A serine on a β-strand, able to offer hydrogen bonds from both its hydroxyl and its backbone, lay at the heart of the site, with a helix and several loops nearby. It belonged to a HicB-like antitoxin domain protein from Enterococcus, and the binder facing it was a 117-residue nanobody. All structures and outcomes described here were computed, and none was measured.

Target sequence: MNSKEFVFAMRISRLAENDYFIDYPFDGMTISGSAETLTEAVELAKSSLEFTLFDIYEAKESFPEMDEGALSELEKKKEANQYITLVATNLTAILKRFSEEPVKRMVSIKKYQDFYLNNNNISISKYVQEKIDQDIQKV

Starting nanobody: EVQLVESGGGLVQTGGSLRLSCTASGSLSGFAGMGWYRQVPGTQYELVAGIARRGGTIYEDSVKGRFTISRDNAKNTLYLQMNSLKPEDTGMYYCAGLNLRDFRYSWGQGTQVTVSS

Here is the predicted structure of the unmutated complex.
Amino acid sequence: MNSKEFVFAMRISRLAENDYFIDYPFDGMTISGSAETLTEAVELAKSSLEFTLFDIYEAKESFPEMDEGALSELEKKKEANQYITLVATNLTAILKRFSEEPVKRMVSIKKYQDFYLNNNNISISKYVQEKIDQDIQKV
Amino acid sequence: EVQLVESGGGLVQTGGSLRLSCTASGSLSGFAGMGWYRQVPGTQYELVAGIARRGGTIYEDSVKGRFTISRDNAKNTLYLQMNSLKPEDTGMYYCAGLNLRDFRYSWGQGTQVTVSS
Repeated sequence: MNSKEFVFAMRISRLAENDYFIDYPFDGMTISGSAETLTEAVELAKSSLEFTLFDIYEAKESFPEMDEGALSELEKKKEANQYITLVATNLTAILKRFSEEPVKRMVSIKKYQDFYLNNNNISISKYVQEKIDQDIQKV
Repeated sequence: EVQLVESGGGLVQTGGSLRLSCTASGSLSGFAGMGWYRQVPGTQYELVAGIARRGGTIYEDSVKGRFTISRDNAKNTLYLQMNSLKPEDTGMYYCAGLNLRDFRYSWGQGTQVTVSS
């Protein structure tokens, strides 16, 4: 019923004024990047995580899980220039962000189905999109 | 599409040095950050060294003090100077960068580093 939900810790390292590095310092995903402000670093951490999860979904691979034990160890030994941020998201939000572009596909429907759609002024494109969105939320 | 090509790998004895190079077909400025990654067979890629847009660096604990990442933006080239090499450093080394526009990594083909005892 509900969309698949995710929470992952990301590490942000301040290397100098206006020079930040972000990474995922656990097994399961390979994520790193750079930003010039803390705000940009937090936003990039979320964006890069969401895209990585999207890539896993497209590849039909199993999603990693947040290892809370590894997170606890990291919190104990992180350096003063490091921030640990928890990033929450869900599969529906991810798919909408990275696959919003419309795609055309040829479909065939039965004549009685076409009569129904026409008689109720229902766009087949909109109907299909809404039903697919509903099904995605059950993942 | 910026392509990345690694070079400089090879066979070296314990205690030796290698310098890896990663040449981009275009500007490095399109990347949010770049790094060297290595893969031990059967495992995930791990970040060995990273360099941020303004030149700050980060290193995996096991390579701190032995490896140095650097770049030459005029030559569109990323470097990894590897000193005091150990057999544990053996692996396939990749250059990678996070593309700002689509959040995809551009990866090189890899260069093999083998450290003999």

Residues were numbered sequentially along each chain, without an antibody scheme. In the starting model that serine, target S32, hydrogen-bonded to the binder's Y37 and Y105. CDR1 met target S34, CDR2 lay against target N18, D19 and F21, and CDR3 covered L44, S47 and F51 on the target's helix. Each variant was made from the best design so far, and its mutations were kept only if it ranked higher.

The first variant combined I51V and G56D in CDR2. Binder I51 had only grazed target F21, while G56 had hydrogen-bonded through its backbone to target D19. The variant ranked lower than the start and could not be placed reliably on the target. An aspartate so near D19 may have been repelled, or the loop may have needed glycine's flexibility.

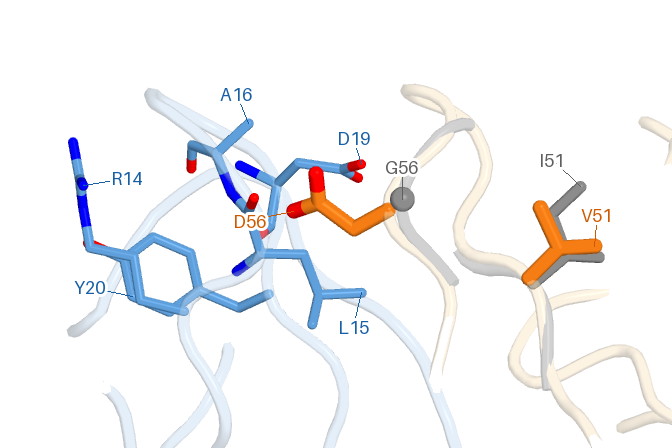
G56D and I51V laid onto the earlier pose near target L15, D19 and Y20, with old side chains gray, new ones orange and target residues blue. The close-ups each come from a single predicted structure, whose polar contacts are dashed; the description keeps to bonds found in a majority of the models.

Next came A32T in CDR1 and L98T in CDR3. The alanine had shared a backbone-to-backbone hydrogen bond with target S34, and the leucine had rested on target L44. This pair outperformed the start in silico and was carried forward. Binder T32 now hydrogen-bonded to the backbone of target S34 and touched L44, binder T98 bonded to the backbone of target S32, and binder Y105 gained contact with target T30. Threonine probably suited this junction of strand and helix because it offers a hydroxyl to backbone groups and a methyl to nonpolar neighbors, though the two mutations could not be credited separately.

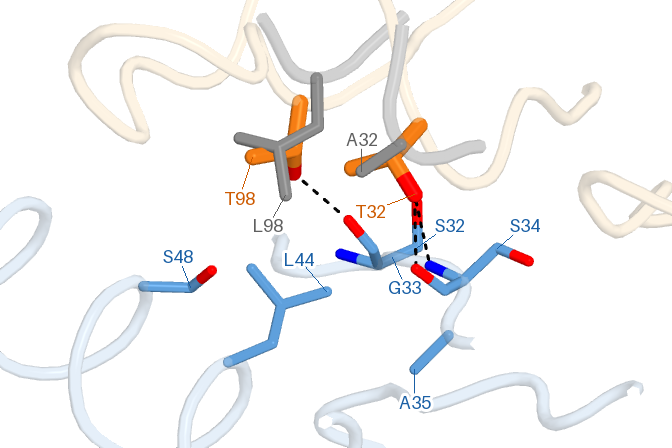
A32T and L98T beside target S32, S34 and L44.

G55N and R104I replaced a CDR2 glycine that had brushed target D19 and a CDR3 arginine that had lain against target F51. The calculation strongly disfavored the result and gave no dependable pose. A branched isoleucine may have lacked arginine's reach along the helix, or asparagine may have strained the CDR2 turn.

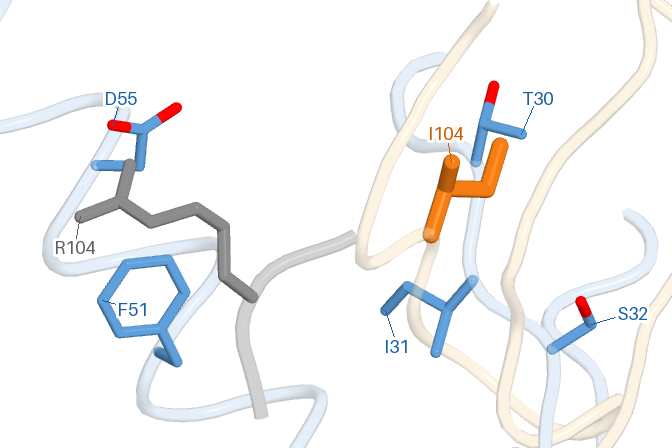
R104I superimposed on the earlier pose, near target F51 and D55.

Another variant carried R54F and T98I. Binder R54 had touched target N18, D19 and E36, with a backbone hydrogen bond to D19, and T98 had bonded to the backbone of target S32. It underperformed in silico, and its position on the target was uncertain. Phenylalanine was plausibly a poor partner for an acidic patch, and isoleucine kept threonine's branching without its hydroxyl.

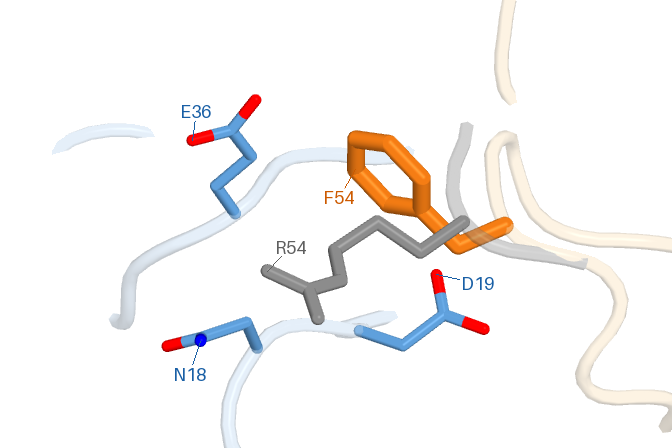
R54F with target N18, D19 and E36.

T98I was then paired with I51P, altering the threonine bonded to target S32 and the isoleucine at the fringe of target F21. This combination ranked far lower, with no trustworthy structure to inspect. Beyond the missing hydroxyl, proline may have distorted the binder strand leading into CDR2.

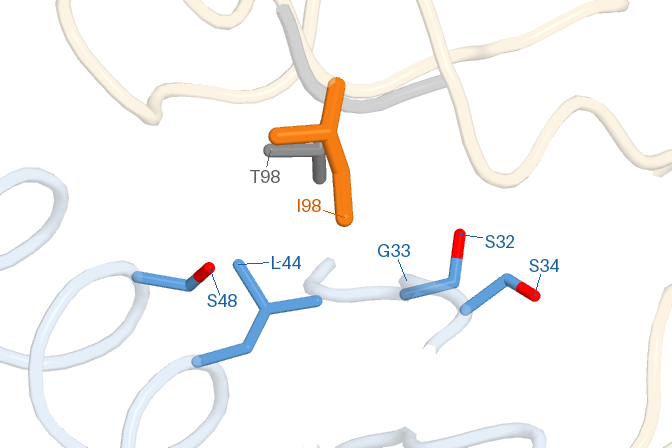
T98I laid onto the earlier pose, among target S32, S34 and L44.

With T32A and F103R, the binder exchanged a threonine that had engaged target S34 and L44 and a phenylalanine that had covered target L44 and S47. The pair was disfavored by the calculation. No clear pose emerged, but a charged group would be expected to suit the leucine surface less well than a ring did.

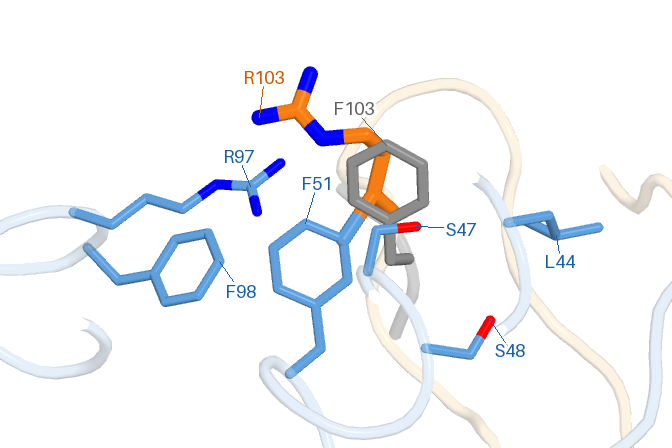
F103R near target L44, S47 and F51.

The following variant contained T32A, T98L and N99S. The two threonines had bonded to the target backbone at S34 and S32, respectively, while binder N99 had no lasting partner. It ranked below the best design so far. Binder A32 still touched target L44 and made a backbone bond to S34, L98 lay on target L44 and S48, and S99 stayed free. Target E36 traded its contact with binder R54 for a salt bridge to R53. Since nonpolar contact survived, the missing threonine hydroxyls were the likelier cause.

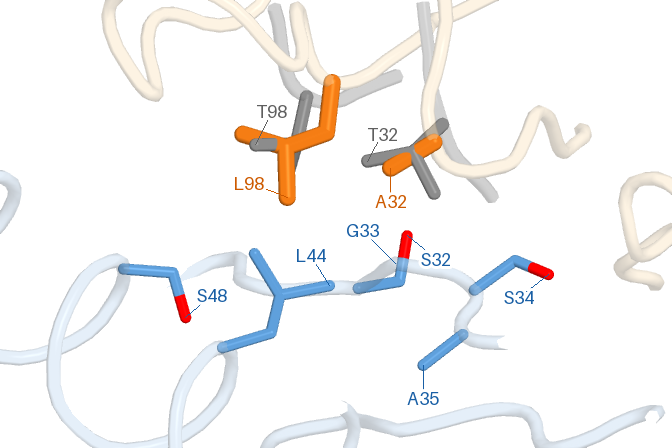
T32A and T98L facing target S32, S34, L44 and S48.

Two CDR3 aromatics changed together in F103Y and Y105S. Binder F103 had sat on target L44 and S47, and Y105 had spread over target T30, I31 and S32. The variant outperformed the best design so far by a wide margin in silico, and both mutations were kept. Y103 held the same helix contacts, whereas S105 only skimmed target T30, I31 and T52. Elsewhere, binder Y37 gained a hydrogen bond to the backbone of target I31, Y45 reached target T30, and T32 settled against target S34. Removing the bulky ring at binder position 105 may have let the framework approach the strand, although a contribution from the new hydroxyl at 103 could not be excluded.

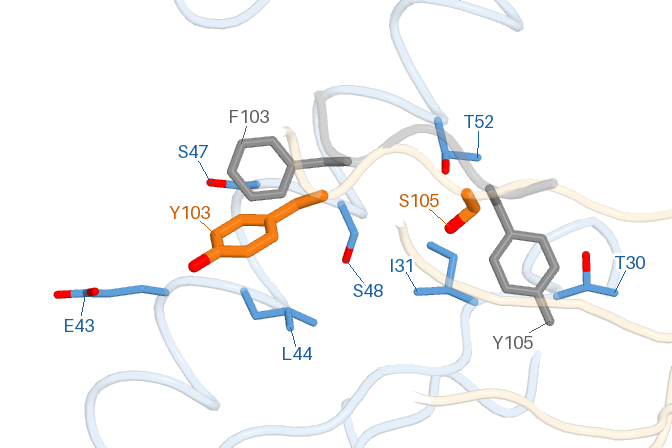
F103Y and Y105S with target T30, I31, L44 and S47.

G33Y, M34Y and A52K enlarged three binder residues. Binder G33 had lightly touched the target strand from S32 to S34, M34 had grazed target F21 and S32, and A52 had rested on F21. The trio ranked much lower and yielded no reliable pose. There was probably too little room for such side chains against the target's sheet.

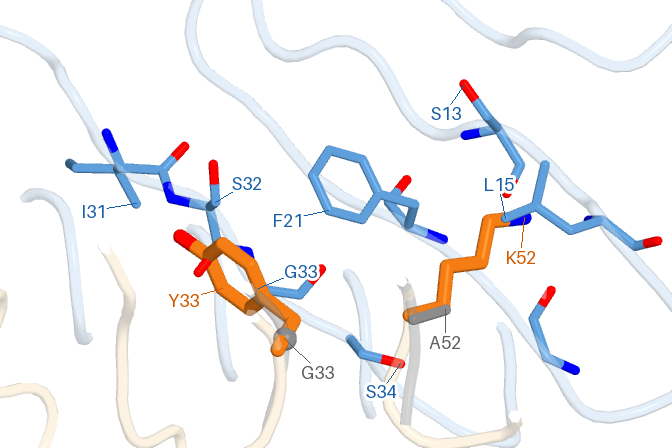
A52K and G33Y overlaid on the earlier pose, by target D19, F21, S32 and S34.

T32A and R53S both concerned target S34. Binder T32 had bonded to it and touched both it and L44, while R53 had reached it through a backbone hydrogen bond. The calculation disfavored this variant. A32 kept a backbone bond and contact with S34 but lost L44 and the bond to the S34 backbone. S53 kept its backbone bond and added another hydrogen bond to S34, so the contacts suggested that the cost lay at binder position 32.

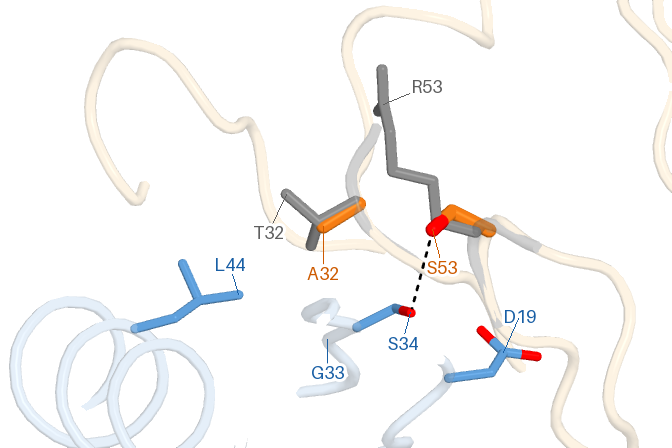
T32A and R53S around target D19, S34 and L44.

T32A also appeared with G56P, changing the threonine against target S34 and L44 and the glycine whose backbone had bonded to target D19. This variant underperformed markedly in silico. A32 lay on target G33 and still bonded to S34, but no longer touched L44. Proline, which has no amide hydrogen to donate, touched target L15 and D19 without the hydrogen bond. Binder I58 gained contact with L15, but A52 left target F21, and R54 lost its packing against target N18 and its backbone bond to D19. The proline had apparently shifted much of CDR2.

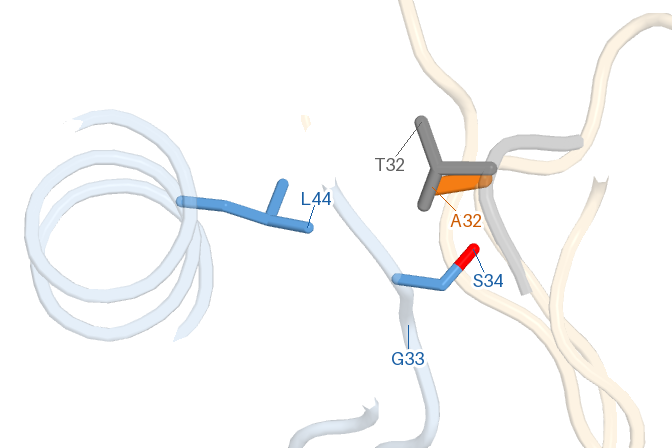
T32A next to target G33, S34 and L44.

G56K and D102Y altered that same glycine beside target D19 and a CDR3 aspartate that had leaned on target F51. The pair ranked far lower, and its placement was too uncertain to show contacts. Acidic, cyclic and basic replacements of binder G56 had now all accompanied declines, suggesting a need for glycine itself, although none was tested alone.

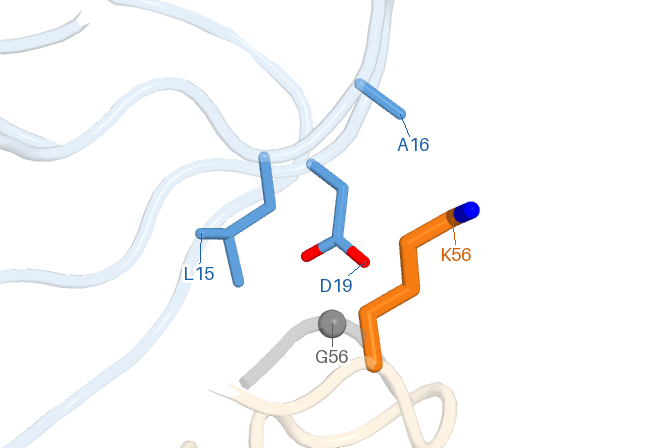
G56K near target L15, A16 and D19.

A further variant joined R53G, N99L and L100K. Binder R53 had used its backbone to bond to target S34, and neither CDR3 residue had made steady contact. It was favored by the calculation and became the best design so far. The backbone of G53 bonded to both target D19 and S34, while L99 and K100 remained unengaged. Binder T98 gained contact with target L44 and Y103 with target E43, though the salt bridge from binder K64 to target E79 disappeared. Glycine may have let CDR2 fit more closely, but the contacts did not reveal whether the other two mutations helped.

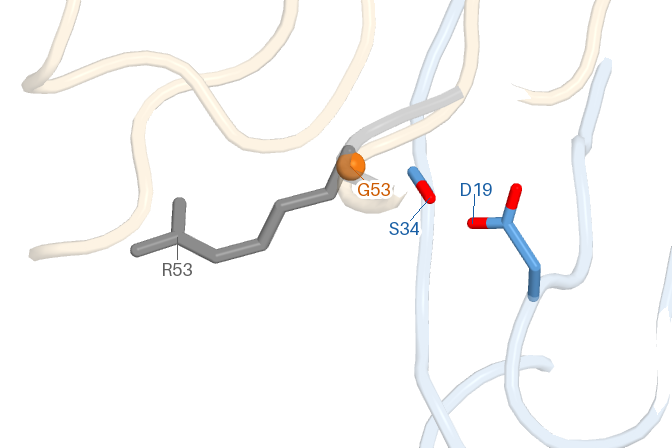
R53G with target D19 and S34.

T32A, T98L and S105Y restored three starting residues. Both threonines had bonded to the target strand and touched L44, and S105 had scarcely met target I31 and T52. The restoration ranked lower. A32 made a backbone bond to target S34, L98 touched L44 without bonding to the strand, and Y105 bonded to target S32. Some contacts appeared, including the salt bridge from binder K64 to target E79, but binder Y37 lost its bond to target I31, A96 left target T30, and D102 left target F51. The close fit along the strand seemed to matter more than those gains.

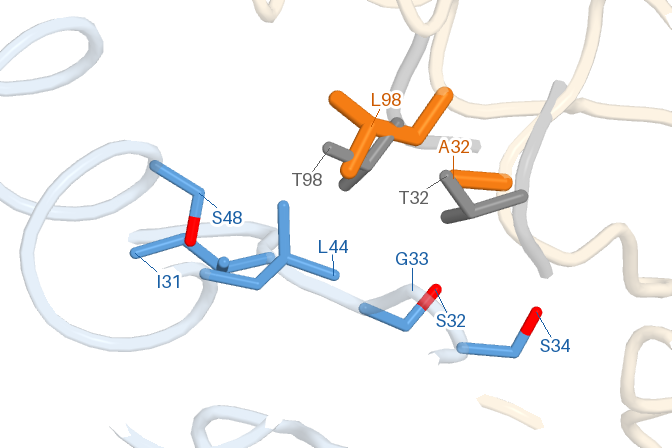
T98L and T32A against target S32, S34 and L44.

In T32H, G53K and G97Y, larger side chains replaced the threonine on target S34 and L44, the glycine bonded to target D19 and S34, and a glycine just touching target S32. The calculation disfavored this set heavily. H32 hardly reached S34, K53 kept only the S34 bond, and Y97 found no stable partner. Binder A96 also lost target T30, and T98 lost L44 and its backbone-to-backbone bond with target S32, as though added bulk had pushed CDR3 off the strand.

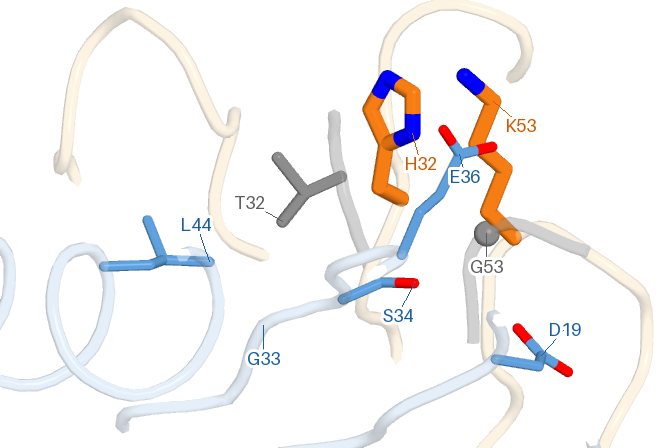
T32H and G53K near target D19, S34, E36 and L44.

G55P, G56M and I58E all fell in CDR2, where G55 had brushed target D19, G56 had bonded to it, and I58 had lain on target F21. The variant underperformed severely in silico and had no well-defined pose. Losing both glycines could have reshaped the turn, and glutamate was an unlikely substitute for isoleucine against an aromatic ring.

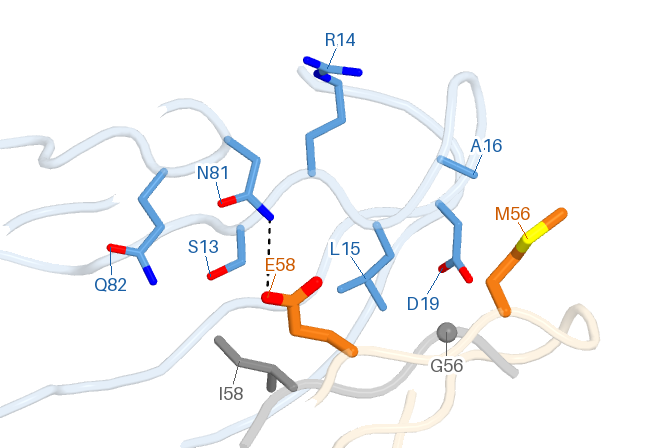
I58E and G56M beside target S13, L15 and D19.

T32H was also combined with R104K and S105L. Binder T32 had engaged target S34 and L44, R104 had lain on target F51 and formed a salt bridge with D55, and S105 had skimmed target I31 and T52. This variant ranked far below the best design so far. H32 touched target G33, S34 and L44 without a hydrogen bond, K104 kept F51 but not the salt bridge, and L105 met target T30. Binder Y45 and A96 lost T30, and T98 lost L44. The leucine may have displaced its neighbors while the other mutations removed polar links.

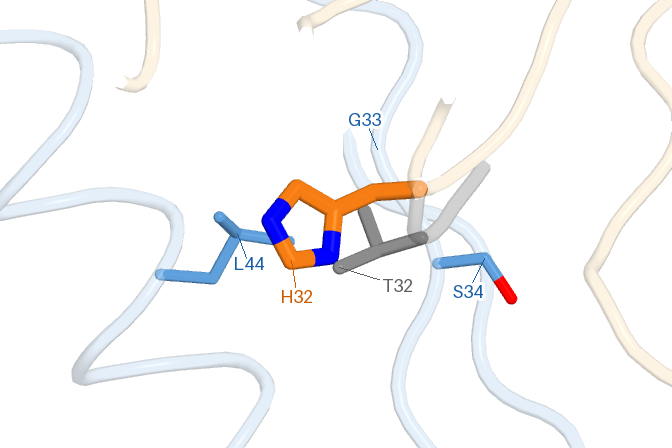
T32H with target G33, S34 and L44.

The best design overall was the one completed by R53G, N99L and L100K, which also carried A32T, L98T, F103Y and Y105S. It ranked far higher than the start, and its interface was predicted with confidence.

Final nanobody: EVQLVESGGGLVQTGGSLRLSCTASGSLSGFTGMGWYRQVPGTQYELVAGIAGRGGTIYEDSVKGRFTISRDNAKNTLYLQMNSLKPEDTGMYYCAGTLKRDYRSSWGQGTQVTVSS

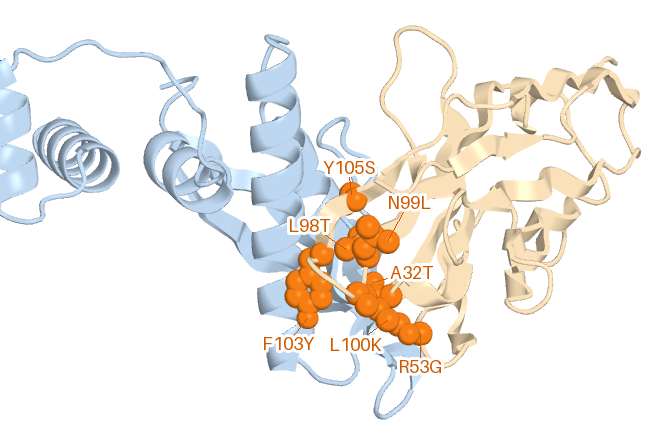
The whole final complex, with the target pale blue, the binder pale orange and side chains that differ from the start as orange spheres.

The predictions favored a binder that lay close along the target from T30 to S34 and hydrogen-bonded to its backbone. That meant threonines at binder positions 32 and 98, which also reached target L44, and a small residue at 105, with framework Y37 and Y45 against target T30. In CDR2 they favored glycines at 53, 55 and 56 around target D19, an arginine at 54 for target N18, D19 and E36, and nonpolar A52 and I58 joining framework L47 on target F21. At the helix they favored an aromatic ring at binder 103 over target L44 and S47, and an arginine at 104 spanning target F51 and D55. They disfavored bulk at binder positions 32, 33, 52, 97 and 105, prolines in CDR2, and loss of either threonine hydroxyl. Because mutations always came in groups, each preference remained an inference, best supported where several variants agreed.